Scientist: The starting design is a 77-residue minibinder against a bacterial antirestriction protein.

Target: MFTLQEQESTVIKTNLVNSRGRSTFWRFYFGTVPDWQRIEGDIFNMMAKLCNRYQGAFWEFSMLSNGGAFIWPDMLETSLHMFNPHNGNEAELSPEAAGIAVCLLVYSIWSFKTESSVLVEYFYQLRDYAMQHPEQAQIFRLID

Starting binder: MDLSGFLESERPNVRAVIEILERKHGPLSPELEEKILKLLKKSAPIFREKKERAGPGEARFFVRNFVVLIEEIFLSN

Co-folded model of the target and the binder:
Amino acid sequence: MFTLQEQESTVIKTNLVNSRGRSTFWRFYFGTVPDWQRIEGDIFNMMAKLCNRYQGAFWEFSMLSNGGAFIWPDMLETSLHMFNPHNGNEAELSPEAAGIAVCLLVYSIWSFKTESSVLVEYFYQLRDYAMQHPEQAQIFRLID
Amino acid sequence: MDLSGFLESERPNVRAVIEILERKHGPLSPELEEKILKLLKKSAPIFREKKERAGPGEARFFVRNFVVLIEEIFLSN
């Protein structure tokens, strides 16, 4: 289980990327990452691995006030049953929290795969937002 | 297995990755083991960068990240 550090920084806020910003989002945040155009597809694949009910969705793109970013599936369910086959843990997550969990996994794995310090930074920026999130316990259980 | 390219502090994590893979997939051939160790050594600078910000328990998370990555690269059909 991740150890939670005491929060000493300002509250991290989110803003949705509008329709005009969606076309530049991936290049803006991830353009220096080798093979960055495949990140989105890997996020979708990870969501499908962790959520049996997921059969595709429109994804919202969120910016974080600390400089990070993540994406999450716009699904009608308020709670999704999630299961991580690598650690055997279950969680009930909102669509936004599921996106946070999936992106934390993908950013971390890709940071190793691509040797990209920018993904280390995005991982920790998103981890810091997850630590403020009402669903933090479920998010960190799922990815533990 | 030859761990000479890893810091002493890294060797338990490298062993953990290999143990998990062998538990799931059976004994690794010497050729495959060498490729896996090469990948882990290549990734060590990123792992060290993460350790500067990591809390207790995050080593386990990173070990699982490597298992997933190795399965994708070397064990997926």

How does it sit?

Colleague: Its second and third helices lie against a mostly helical surface, surrounding the target's Phe112, with salt bridges around the edges. The structures, like every gain, loss or lack of change we discuss, are computed estimates rather than measurements.

Scientist: What does methionine in place of the binder's Arg60 do?

Colleague: Predicted affinity falls sharply. This third-helix arginine forms a salt bridge with the target's Asp144. Methionine is long but uncharged, and the candidate has no reliable pose, which suggests the charge matters.

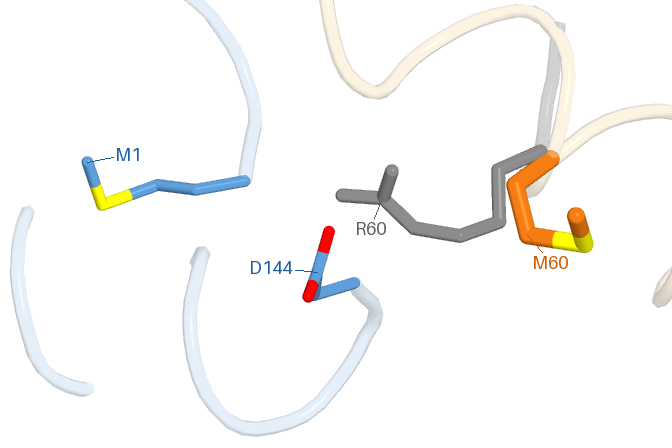
Methionine (orange) in place of Arg60 (gray), overlaid on the parent's pose, with target Met1 and Asp144 (blue). These views use one predicted model apiece and draw its polar contacts as dashes; the text follows the consensus of the predictions, so the two can differ.

Scientist: And glutamate in place of Arg60?

Colleague: That too is predicted to diminish binding greatly. No dependable pose emerges, but glutamate would presumably repel the target aspartate that arginine attracts.

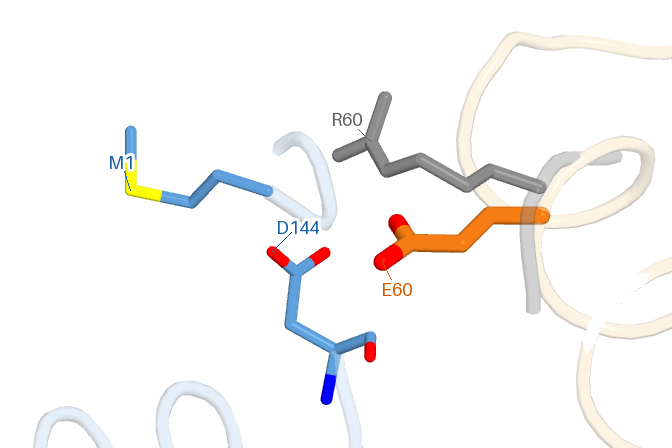
Glutamate in place of Arg60, overlaid on the parent's pose, with target Met1 and Asp144.

Scientist: What about lysine in place of Asn65, on the same helix?

Colleague: The modelled interaction gets much weaker. Asparagine hydrogen-bonds to target Ser108 and nestles against Ile109 and Phe112. The candidate's placement is uncertain; a longer, charged side chain probably fits poorly among those nonpolar neighbours.

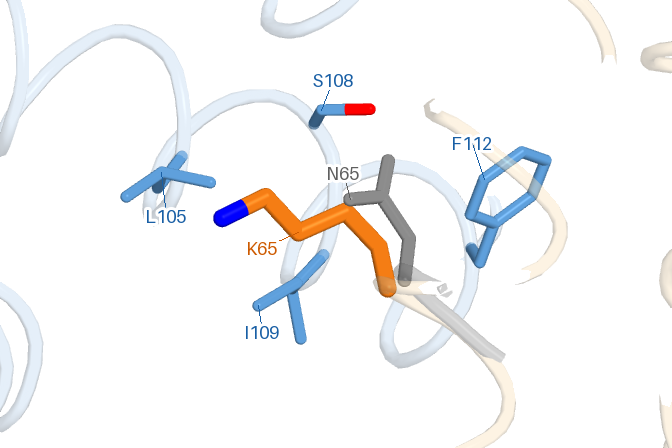
Lysine in place of Asn65, overlaid on the parent's pose, with target Ser108, Ile109 and Phe112.

Scientist: On the second helix, methionine in place of Arg53?

Colleague: Predicted affinity falls steeply. Arginine pairs with target Glu121 and rests on Tyr124. Methionine might keep the packing but cannot form the salt bridge, though there is no trustworthy pose to check.

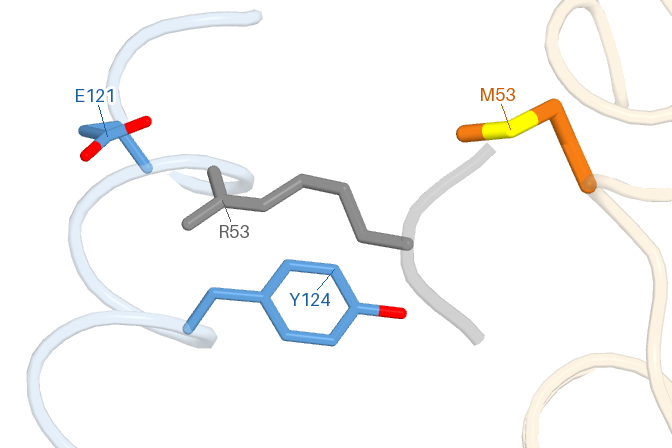
Methionine in place of Arg53, overlaid on the parent's pose, with target Glu121 and Tyr124.

Scientist: How does histidine in place of Phe61 fare?

Colleague: It is predicted to diminish binding severely. From the third helix, phenylalanine reaches a largely hydrophobic group of target residues: Phe2, Leu105, Ser108, Phe123 and Ile143. The candidate docks unconvincingly, perhaps because histidine is smaller and more polar.

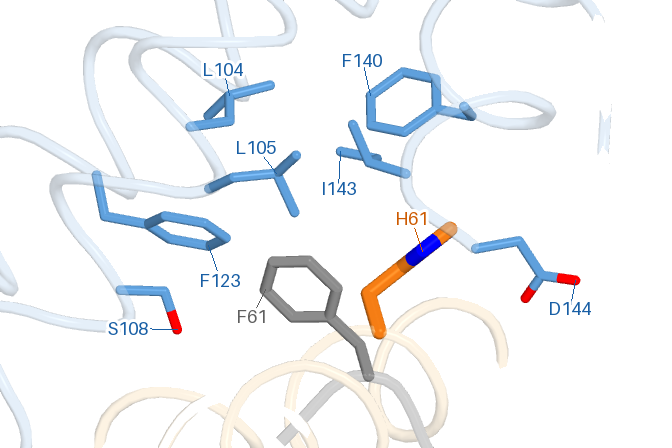
Histidine in place of Phe61, with target Leu105, Ser108, Phe123 and Ile143.

Scientist: And serine in place of Glu49, on the second helix?

Colleague: The modelled interaction gets weaker. Glutamate hydrogen-bonds to target Ser117 and lies against it and Val120, whereas the short serine only grazes Val120. Lost reach is a likely cause, although binder Glu58 also loses its hydrogen bond to target Tyr124.

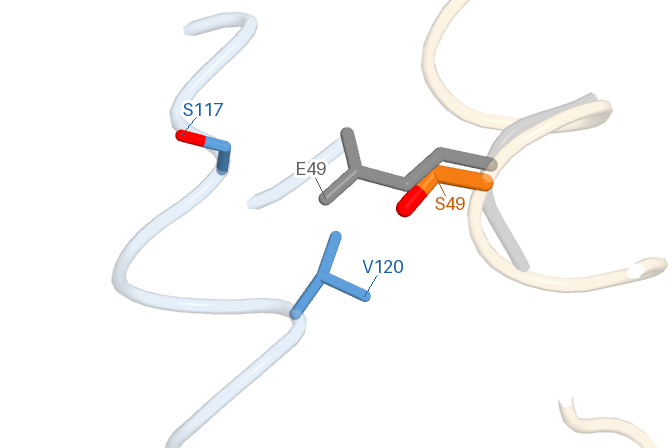
Serine in place of Glu49, with target Ser117 and Val120.

Scientist: What happens with lysine in place of Phe66, on the third helix?

Colleague: Predicted affinity falls a long way. Both side chains touch target Phe112, so the cost may come from putting a charge in a hydrophobic cluster. Elsewhere, binder Phe62 and Arg64 gain packing, while Glu58 again loses its hydrogen bond.

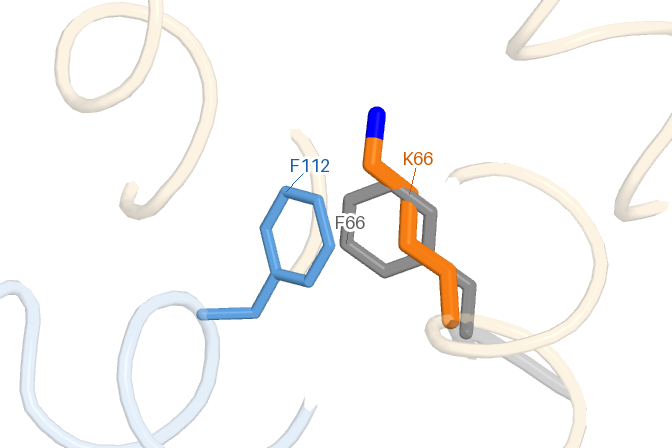
Lysine in place of Phe66, with target Phe112.

Scientist: And arginine in place of Lys42, on the second helix?

Colleague: This mutation is predicted to boost binding. Arginine keeps lysine's packing and salt bridge with target Glu115 and adds a hydrogen bond to the backbone of target Lys113. Its broad guanidinium group can serve both partners, which plausibly explains the gain. This candidate becomes the parent sequence.

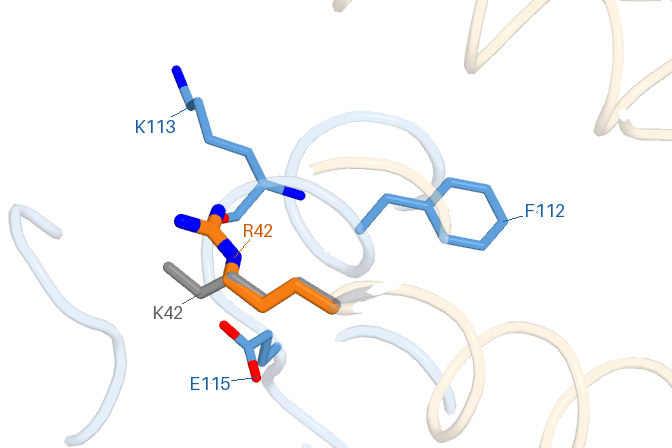
Arginine in place of Lys42, with target Phe112, Lys113 and Glu115.

Scientist: What about phenylalanine in place of Ala54, in the loop between those helices?

Colleague: The modelled interaction becomes far weaker than the new parent's. Alanine only brushes target Tyr124, and the candidate has no credible pose. The loop may not accommodate a bulky ring.

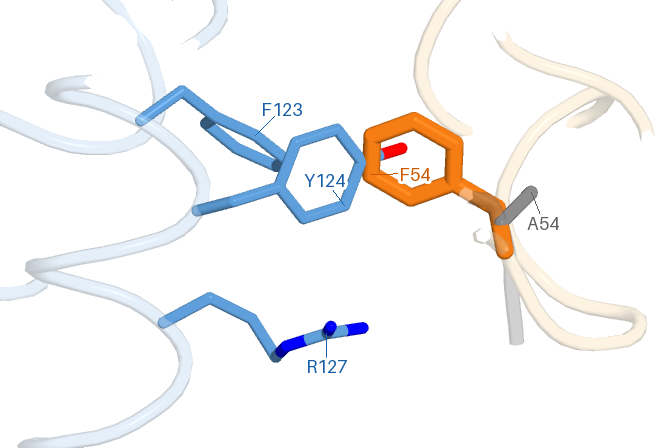
Phenylalanine in place of Ala54, overlaid on the parent's pose, with target Phe123, Tyr124 and Arg127.

Scientist: Glutamate in place of Lys50?

Colleague: Predicted affinity falls heavily. This second-helix lysine hydrogen-bonds to target Ser108 and Ser111 while lying along Phe112, Val120 and Tyr124. The candidate's pose is unresolved, but glutamate's shorter, negative side chain cannot donate those bonds, a likely reason for the loss.

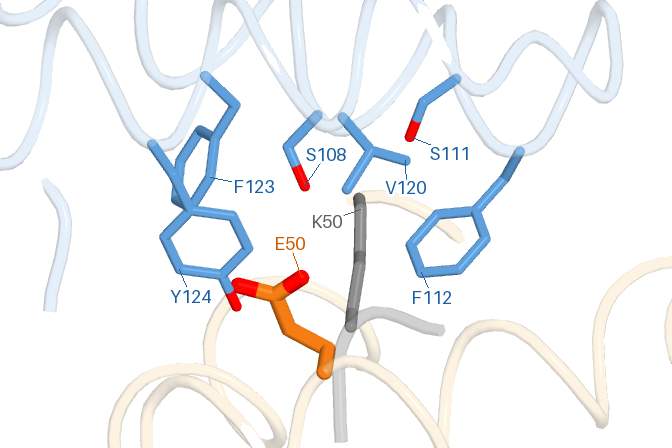
Glutamate in place of Lys50, overlaid on the parent's pose, with target Ser108, Ser111, Phe112 and Tyr124.

Scientist: One turn away, histidine in place of Ile46?

Colleague: That is predicted to diminish binding markedly. Isoleucine sits among the target's Ser111, Phe112, Glu115, Ser116 and Val120. The candidate cannot be placed reliably; a flat, polar ring probably substitutes poorly for a branched hydrocarbon.

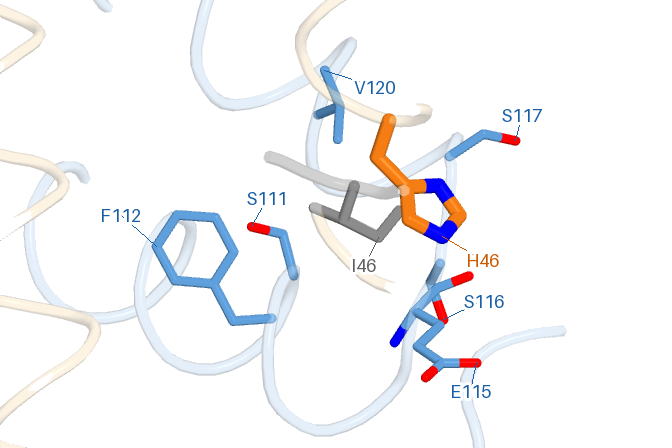
Histidine in place of Ile46, with target Ser111, Phe112, Glu115 and Val120.

Scientist: On the third helix, asparagine in place of Val68?

Colleague: The modelled interaction gets much weaker. Valine rests against target His86 and Ile109. Asparagine keeps His86 and even hydrogen-bonds to it, but loses Ile109, while binder Ser43 and Lys50 shed some packing. The new bond apparently cannot repay the lost nonpolar contact.

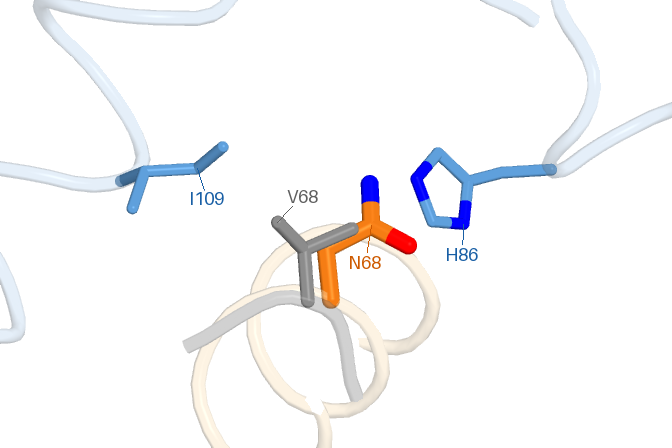
Asparagine in place of Val68, with target His86 and Ile109.

Scientist: What does alanine in place of Ile46 do?

Colleague: Predicted affinity falls sharply. There is no secure pose, but alanine likely leaves much of isoleucine's space beside target Phe112 and Val120 empty. Being nonpolar seems insufficient without the bulk.

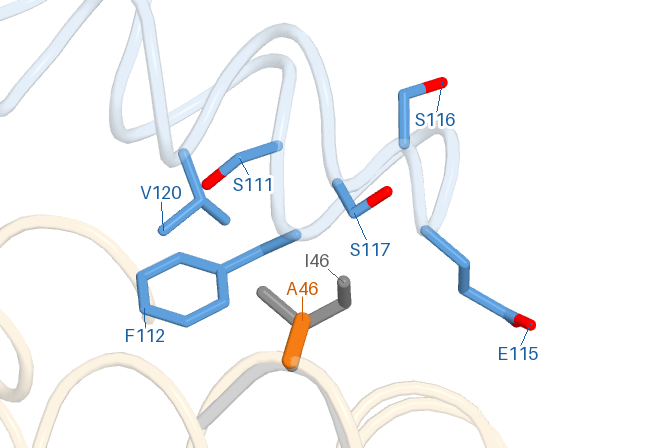
Alanine in place of Ile46, with target Ser111, Phe112, Glu115 and Val120.

Scientist: And lysine in place of Ile46?

Colleague: It is predicted to diminish binding greatly. Although target Glu115 offers an opposite charge nearby, no convincing pose results. Together, the mutations here suggest a need for both isoleucine's shape and its hydrophobicity.

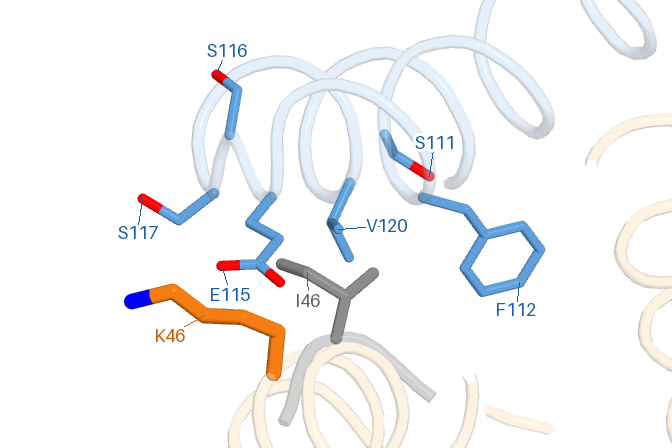
Lysine in place of Ile46, with target Ser111, Phe112, Glu115 and Val120.

Scientist: How about leucine in place of Phe66?

Colleague: Predicted affinity rises. Leucine keeps the contact with target Phe112, and binder Phe62 now meets target Phe123. However, binder Arg42 and Ser43 lose their hydrogen bonds to the target's backbone, and Lys50 loses its packing against target Tyr124. The contacts don't clearly explain the gain, since Phe62 makes the same new contact with lysine here. Perhaps leucine fits more comfortably while staying hydrophobic. It joins Arg42 in the parent sequence.

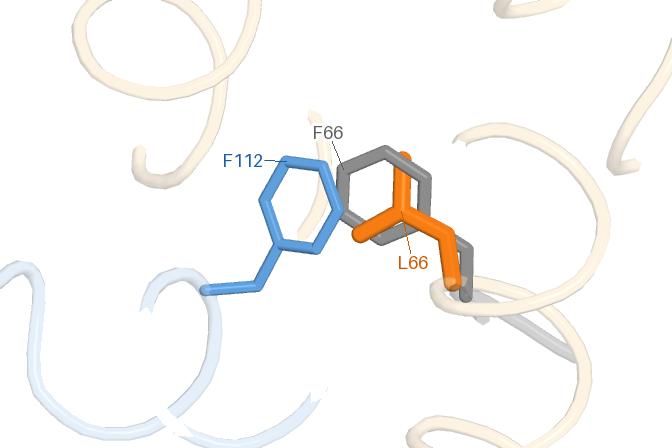
Leucine in place of Phe66, with target Phe112.

Scientist: And leucine in place of Glu58, on the same helix?

Colleague: Predicted affinity is essentially unchanged. A salt bridge to target Arg127 gives way to packing against target Phe123 and Tyr124, while binder Ile46 loses touch with target Ser116. These changes may roughly cancel. The parent sequence keeps glutamate.

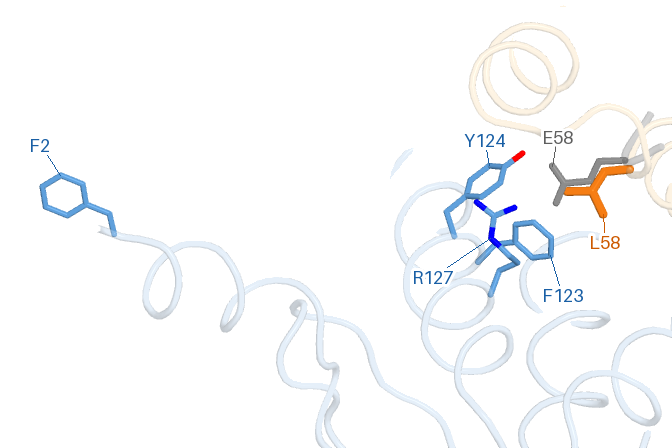
Leucine in place of Glu58, with target Phe123, Tyr124 and Arg127.

Scientist: What does phenylalanine in place of Ala54 do in this parent sequence?

Colleague: Again the modelled interaction gets far weaker. This time there is a pose, in which the ring, like alanine, hardly reaches target Tyr124. Binder Glu72 comes near the like-charged target Asp42, but it does so in the starting design too, leaving so large a loss poorly explained.

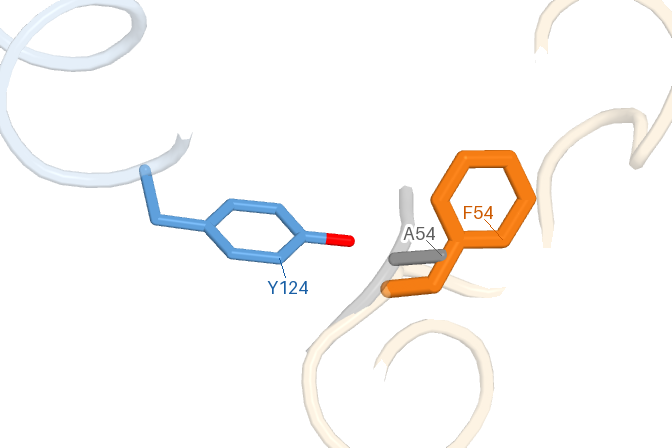
Phenylalanine in place of Ala54, with target Tyr124.

Scientist: On the first helix, arginine in place of Lys24?

Colleague: The modelled interaction holds steady. Either side chain only skims target His86, so there is probably little to gain or lose. The mutation is not carried forward.

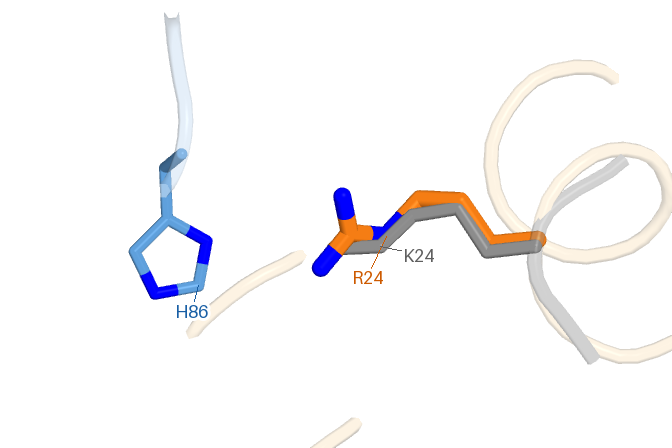
Arginine in place of Lys24, with target His86.

Scientist: And asparagine in place of Arg60?

Colleague: Predicted affinity falls steeply. The pose is uncertain, and a short, neutral amide cannot recreate the salt bridge to target Asp144. As with methionine and glutamate, the missing positive charge is the likely cause.

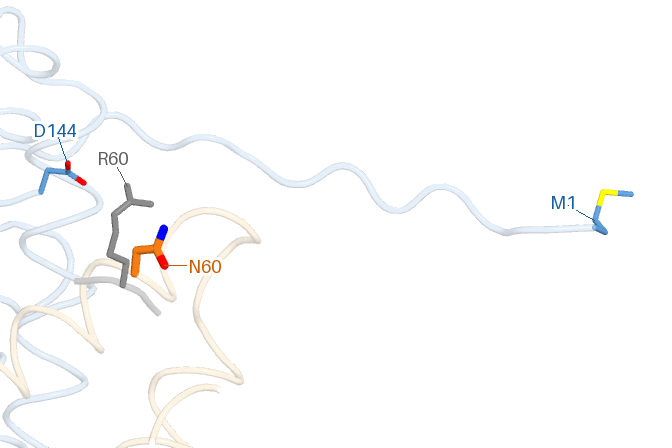
Asparagine in place of Arg60, overlaid on the parent's pose, with target Met1 and Asp144.

Scientist: Which design comes out best overall?

Colleague: The one with arginine in place of Lys42 and leucine in place of Phe66. Its predicted affinity exceeds the starting design's, and its interface is modelled with confidence.

Final binder: MDLSGFLESERPNVRAVIEILERKHGPLSPELEEKILKLLKRSAPIFREKKERAGPGEARFFVRNLVVLIEEIFLSN

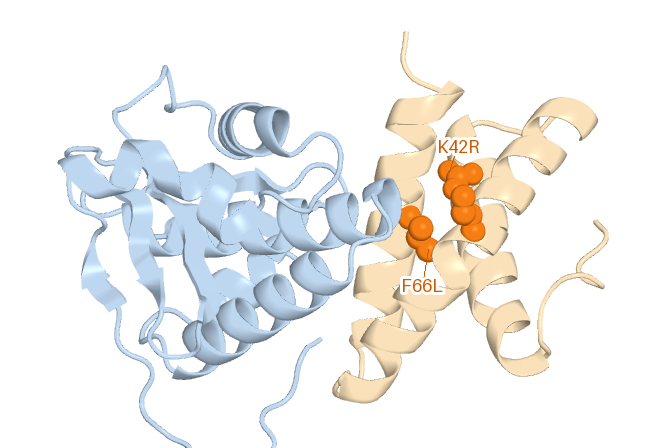
The final complex, target pale blue and binder pale orange, with the binder's Arg42 and Leu66 as orange spheres.

Scientist: So what does this target want from a binder?

Colleague: The predictions favor a hydrophobic centre on and around the target's Phe112, supplied by the binder's branched Ile46, aromatic Phe61 and compact Val68, with leucine preferred to phenylalanine at 66. Within that patch, they favor hydrogen-bond donors, binder Lys50 and Asn65, facing target Ser108.

Around it, they favor arginines at binder positions 42, 53 and 60, meeting the target's Glu115, Glu121 and Asp144 respectively, and a polar side chain at 49 long enough to reach target Ser117. Binder position 58 accepts glutamate or leucine, and 24 accepts lysine or arginine.

They argue against putting polar or charged residues at the hydrophobic positions, shrinking 46 or 49, reversing the charge at 50, or removing the positive charge at 53 or 60. They also disfavor lysine at 65 and a bulky ring at 54.